Nanobody recognition of a DUF5675 domain-containing protein

The target was a DUF5675 domain-containing protein from Desulfovibrionaceae.

Target sequence: MRKVELIRVESTDESTLGALLVDGKSICWTLEEPWRDNQQNISCIPVGRYPIKLEYSPSRRCELWTVKDVPGRSYVRIHKGNTVDDTEGCPITGTKPGYLEGKRAVLGSREAFKVFMDAMGGSSEGVIEISYSSAKKS

Starting nanobody, numbered sequentially along the chain: QLQLVESGGGLVQAGGSLRLSCTASGSTSFMGWFRQGPGKEREFVAYILVNIDSTYYADSVKGRFTISRDNAKNTLYLQMNSLKSEDTAVYYCAAIKEGRYGRMVWGKGTRVTVSS

Predicted complex (target, then binder):
């Protein structure tokens, strides 16, 4: 069972940038929609701990790691993409944060996705914990 | 538990430079610098994903600050050039321990004061 952490490090009204760790090792960056009250397709999902499972996506014609048991949400999957226009509330992977035509982006998404899928290999189940890095000092 | 110790802060004139250091007591997978100016909320300055050596900077410091790491020493650096009075803050190191599932750990901070 894989242990995934998505740590949101920068949140704006345009996007949410994060770091993705698998089994305690940093793997890549992520980009998500901004927080919009957990609304389907336009918001990132709430912080918390969720099951994650490798499931076939008919629309993407491949297996993708899908975040389960998110209140009010379905089909939240980690996949390729560069800007929030490439996702409907899902985290997208990249090797480097950047900008495309003035929009916050993650670059090298195909490369990062392959690294993520390789790191998740050998299991079809895991847990993902989503949190903010700068919200509060412990 | 992971411990982070910052050093290198001080008083510097505008236009000057400082180099901050942060030594971690163990291996880390994610590290960054944050700062808190007088009367402000803590804000990020720079991040590094250790395993892939990928960096990211706040727009306010891009081109002036450089984050880097010495993996053998478990030490994170922040080279701050062309300092402005707006850079006056307490600078905090933050990290996630490698192999650990859990919360970000914070240092106690080091003060940087930029005078005109």
């Amino acid at each position: 069972m894989r242990k995934v952490e998505l740590i949101r490090v920068e949140s704006t009204d345009e996007s949410t940038l994060g770091a993705l760790l698998v089994d305690g090792k940093s793997i890549c960056w992520t980009l998500e929609e901004p927080w919009r009250d957990n609304q389907q397709n336009i918001s990132c999902i709430p912080v918390g701990r969720y099951p994650i499972k490798l499931e076939y996506s008919p629309s993407r014609r491949c297996e993708l790691w899908t975040v389960k048991d998110v209140p009010g949400r379905s089909y939240v999957r980690i996949h390729k993409g560069n800007t929030v226009d490439d996702t409907e509330g899902c985290p997208i992977t990249g090797t480097k944060p950047g900008y495309l035509e003035g929009k916050r982006a993650v670059l090298g998404s195909r490369e990062a996705f392959k690294v993520f899928m390789d790191a998740m290999g050998g299991s079809s189940e895991g847990v993902i914990e989503i949190s903010y890095s700068s919200a509060k000092k412990s | 538990q992971l411990q982070l110790v910052e050093s290198g802060g001080g008083l510097v004139q505008a236009g000057g430079s400082l180099r901050l250091s942060c030594t971690a007591s163990g291996s880390t997978s994610f590290m960054g610098w944050f700062r808190q100016g007088p009367g402000k909320e803590r804000e990020f300055v720079a991040y590094i994903l250790v395993n892939i050596d990928s960096t990211y900077y706040a727009d306010s410091v891009k081109g002036r600050f450089t984050i880097s790491r010495d993996n053998a020493k478990n030490t994170l650096y922040l080279q701050m050039n062309s300092l402005k009075s707006e850079d006056t803050a307490v600078y905090y190191c933050a990290a996630i321990k490698e192999g650990r599932y859990g919360r970000m750990v914070w240092g106690k901070g080091t003060r940087v004061t930029v005078s005109s």

All structures and binding effects described here were computed rather than measured, and should be read as predictions.

1. The first candidate swapped Y to F at binder position 101, a probable improvement in predicted binding. The tyrosine had rested against target K3, E5 and R49 and hydrogen-bonded to R49. Phenylalanine gave up that bond but kept the packing and extended it to target E129, suggesting that the hydroxyl was dispensable. This candidate became the parent, the design on which further swaps were made.

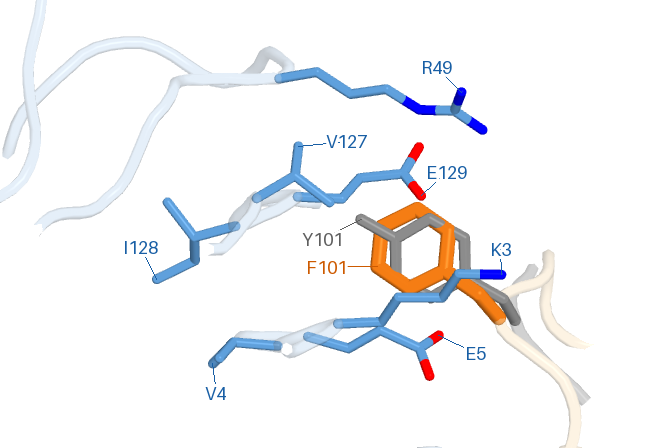
Y to F at position 101 near target K3, E5, R49 and E129, with the old side chain gray, the new one orange and target residues blue. Only one of the repeated predictions is pictured each time, with dashes for its possible hydrogen bonds; the text goes by what most predictions agree on, which may be fewer bonds.

2. Swapping F to N at position 101 rendered the modelled binder less sticky toward the target. The ring had lain against target K3, E5, R49 and E129, whereas the small, polar asparagine only grazed K3. The backbone of binder R100 gained a hydrogen bond to K3, but binder N51 lost its packing on target K25 and a hydrogen bond to target S26. Lost packing probably outweighed the new bond, and F101 stayed.

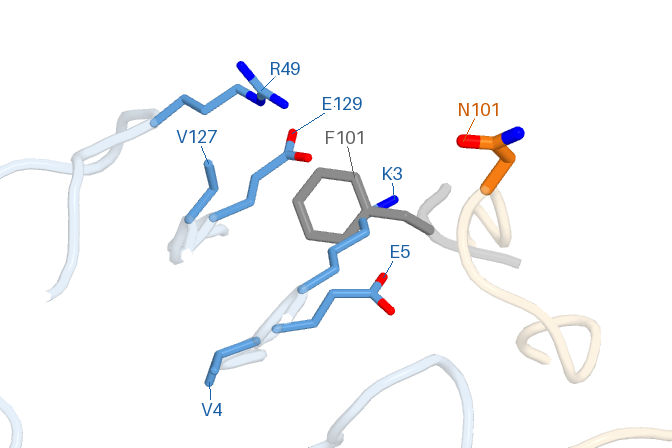
F to N at position 101, with target K3, E5, R49 and E129.

3. In the prediction, S to R at position 54 appeared to compromise binding severely. Serine had fitted against target W29, hydrogen-bonding to it and to the backbone of target T95. The candidate could not be placed reliably, so its contacts were unknown, but a site suited to a short hydroxyl group may have lacked room for a long, charged side chain. The parent was kept.

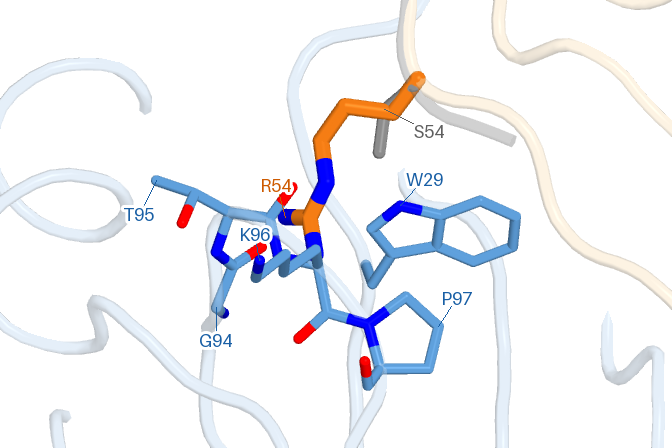
S to R at position 54, laid onto the parent's pose, near target W29, T95 and P97.

4. With V to T at position 50, computed binding was down against the parent. Valine's backbone had hydrogen-bonded to target S26, which threonine scarcely reached. Binder N51 also lost its packing on target K25 and a bond to S26. Threonine resembles valine in shape, so its added polarity may have unsettled this stretch of the binder. V50 remained.

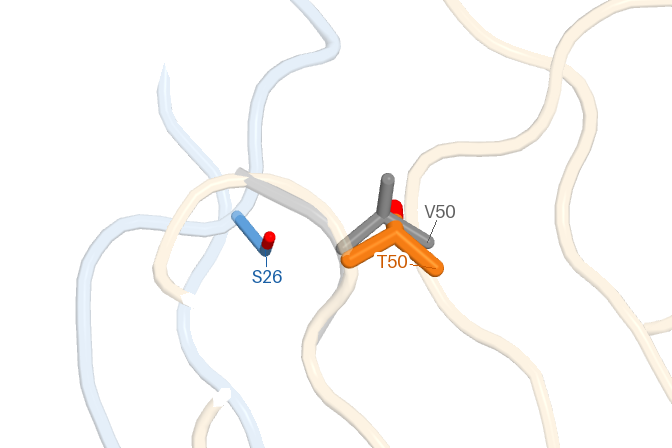
V to T at position 50, beside target S26.

5. For predicted binding, E to D at position 98 was beneficial. In the parent, glutamate only brushed target G24 and K25, and the shorter aspartate brushed G24 alone. The gains lay elsewhere: binder S29 hydrogen-bonded to the backbone of target S26, and binder F30 settled against target I7 and L21. Shortening the acid may have let its neighbors seat better. This candidate became the parent.

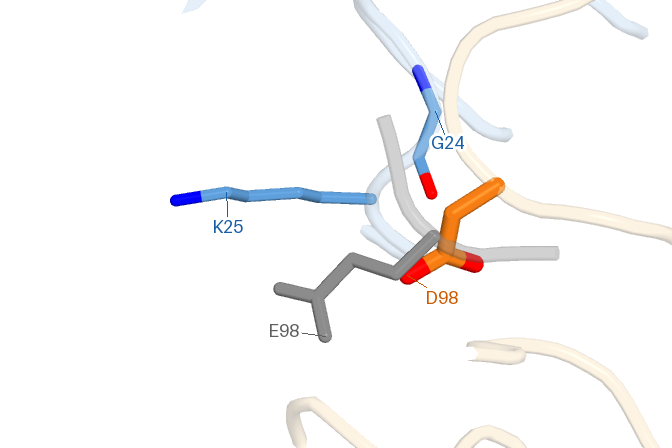
E to D at position 98, with target G24 and K25.

6. When L to N at position 49 was introduced into the parent, expected binding declined steeply. Leucine had nestled among target A19, S26, C28 and W29, and no dependable arrangement emerged with asparagine. A polar amide would probably be costly to bury against this largely nonpolar patch. The swap was dropped.

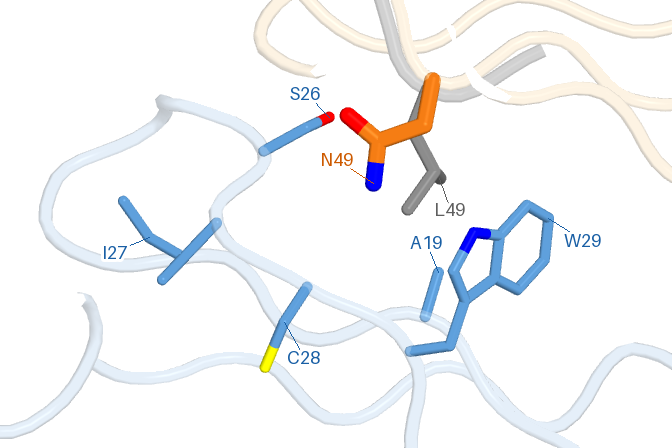
L to N at position 49, with target A19, S26, C28 and W29.

7. Pairing Y to L at position 47 with L to M at position 49 was a probable impairment of modelled binding. Methionine kept the old leucine's partners. Binder L47 touched target V9 and W29 but lacked tyrosine's hydrogen bonds to the V9 backbone and target S133. Among other shifts, binder V50 lost its backbone bond to target S26, while binder D98 gained a salt bridge with target K25. The missing bonds were a plausible cause, though neither swap was tested alone. Neither was kept.

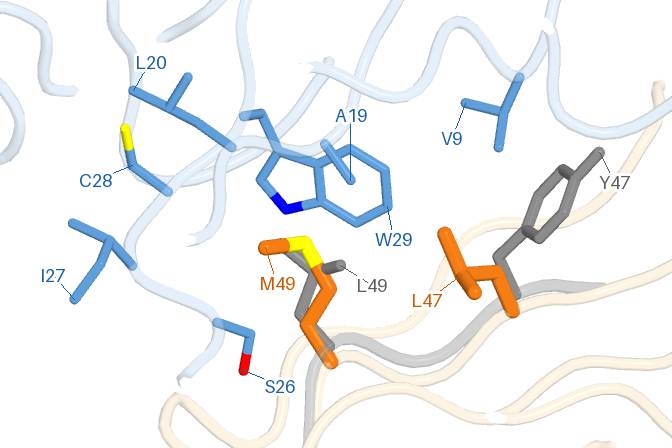
Y to L at position 47 and L to M at position 49, with target V9, A19, S26, C28 and W29.

8. Swapping L to I at position 49 left the binder far less sticky in the prediction. Leucine's fit against target A19, S26, C28 and W29 gave way to a complex that could not be modelled with confidence. Isoleucine is just as large and similarly hydrophobic but branches nearer the backbone, so this patch seemed to select for shape too. L49 stayed.

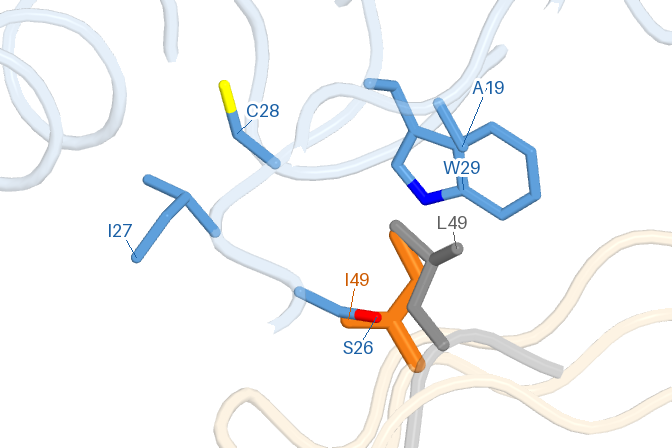
L to I at position 49, with target A19, S26, C28 and W29.

9. By the calculation, G to Y at position 99 appeared to compromise binding. Glycine had made only glancing contact with target K3, and tyrosine found no lasting partner. Binder S29 gained a hydrogen bond to target S26, but binder F44 came away from target E10, and binder N51 lost its packing on target K25 and a bond to S26. The ring may have disturbed the loop while offering nothing itself. The parent stood.

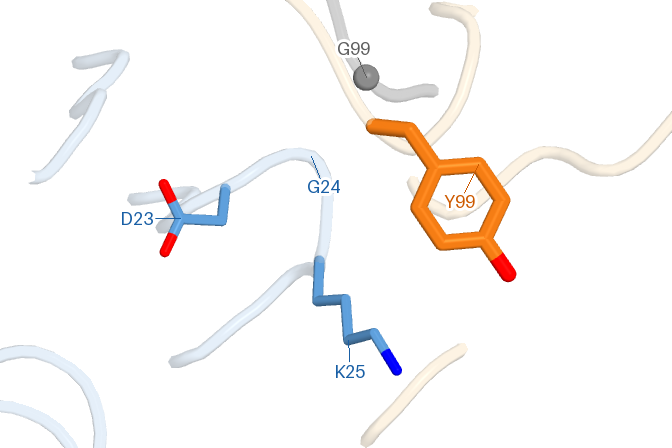
G to Y at position 99, near target D23, G24 and K25.

10. With R to S at position 100 and F to V at position 101, predicted binding was up against the parent. Position 100 hardly met the target before or after. Valine kept the contacts with target K3 and E5 and traded R49, V127 and E129 for D23. Binder D98 formed a salt bridge with target K25, and the backbones of binder G99 and target G24 hydrogen-bonded, although the contacts gained in candidate 5 disappeared. Smaller side chains may have let the loop reseat. Both swaps passed into the new parent.

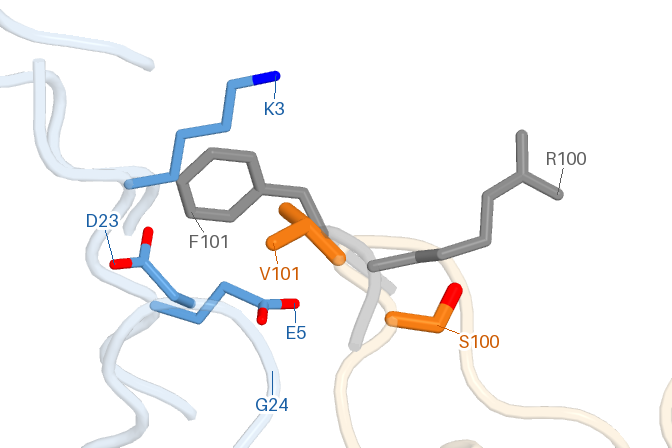
R to S at position 100 and F to V at position 101, with the old binder laid onto the new pose near target K3, E5, D23 and G24.

11. For computed binding, K to E at position 97 together with S to R at position 100 was about neutral. Before and after, position 97 merely skimmed target G24, and position 100 skimmed target E5 and G24. Charge seemed to matter little at these peripheral sites, though opposing effects could have cancelled. The parent was retained.

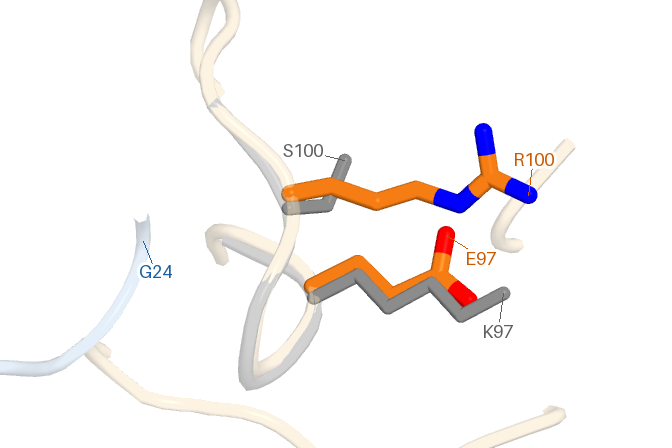
K to E at position 97 and S to R at position 100, with target G24.

12. When V to Q at position 50 was introduced, predicted binding declined sharply. The backbone bond to target S26 dwindled to a faint touch. Binder F30 left target V9, and binder N51 again lost its packing on target K25 and a bond to S26. As with threonine, a polar replacement seemed to disturb a backbone arrangement that valine supported. The swap was discarded.

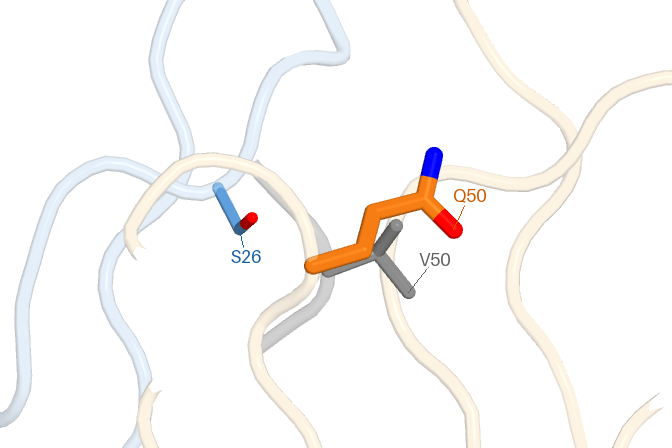
V to Q at position 50, beside target S26.

13. Combining S to M at position 29 with Y to A at position 47 was a probable impairment of predicted binding. Methionine kept the backbone bond to target S26 but lost serine's bond to the target G24 backbone. Alanine surrendered tyrosine's packing and bonds at target V9 and S133. Other contacts shifted too: binder D59 gained a hydrogen bond to target Y99 and a salt bridge with target R104, while binder V50 lost its bond to S26. Either missing hydroxyl could have contributed, and the parent stayed.

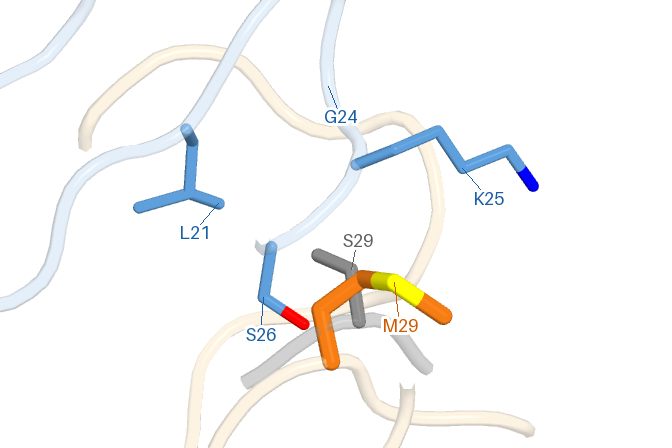
S to M at position 29, with target L21, G24, K25 and S26.

14. Swapping D to W at position 98 made the modelled binder less sticky. Aspartate's salt bridge with target K25 was replaced by packing against the same lysine. Binder L49 lost target A19, and binder N51 lost its K25 packing and a bond to target S26. A compact acid apparently suited this site better than a bulky ring. D98 remained.

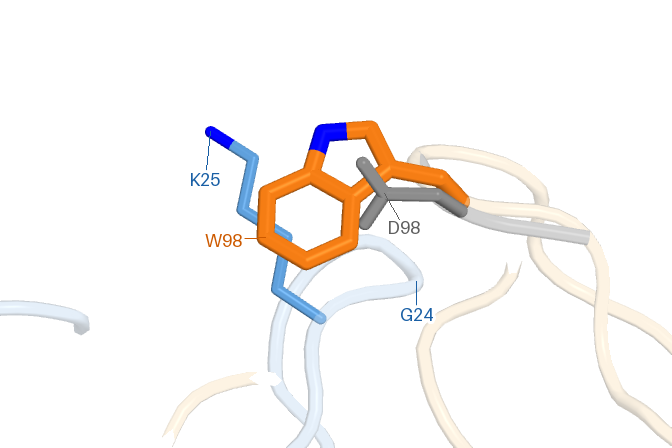
D to W at position 98, with target G24 and K25.

15. In the prediction, G to L at position 99 appeared to compromise binding greatly. Leucine preserved the backbone bond to target G24 and added packing on target K25, while binder F30 gained target I7. Binder N51 lost its K25 packing and a bond to target S26, but the contacts did not explain so large a decline. Given the tyrosine result, the loop may have needed glycine's small size or backbone freedom. G99 was kept.

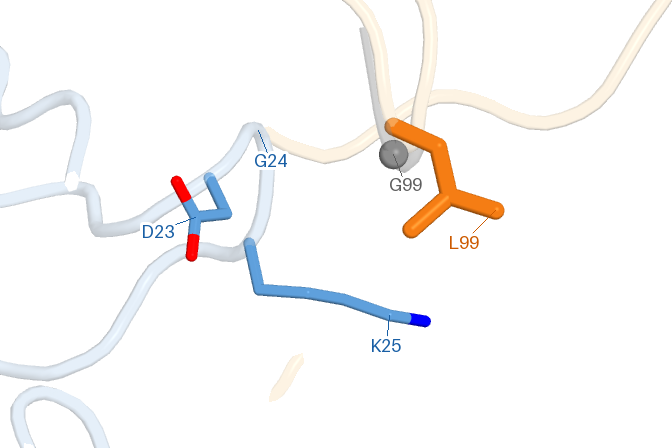
G to L at position 99, near target D23, G24 and K25.

The best design was candidate 10, predicted to bind far better than the starting nanobody. Its net swaps were E to D at position 98, R to S at position 100 and Y to V at position 101.

Final sequence: QLQLVESGGGLVQAGGSLRLSCTASGSTSFMGWFRQGPGKEREFVAYILVNIDSTYYADSVKGRFTISRDNAKNTLYLQMNSLKSEDTAVYYCAAIKDGSVGRMVWGKGTRVTVSS

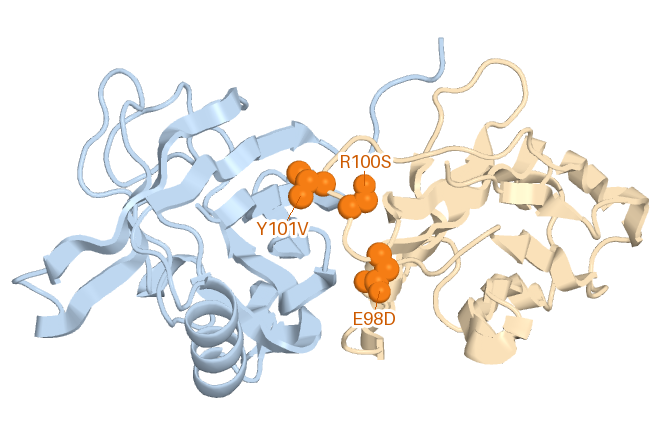
The whole final complex, with the target pale blue, the binder pale orange and side chains that differ from the start as orange spheres.

The predictions favored preserving the binder's contacts around target S26 and W29. That meant leucine at position 49 for its hydrophobic shape, valine at 50 beside the hydrogen-bonding N51, and a small serine at 54. Binder S29 and Y47 also seemed worth keeping for their hydrogen bonds, although they were changed only in paired swaps. Binder F30 and Y56, never varied, supplied aromatic packing, and Y56 also bonded to target E10 and R104.

In the binder loop facing target K3, E5, G24 and K25, the predictions favored compact residues: aspartate at 98, glycine at 99 and a nonpolar side chain at 101, best as valine alongside serine at 100. Positions 97 and 100 appeared tolerant. The predictions disfavored asparagine or isoleucine at 49, polar replacements at 50, arginine at 54, bulk at 98 or 99, and asparagine at 101. Loosening of binder N51 from target K25 and S26, even after a swap far away in the sequence, repeatedly accompanied weaker predicted binding.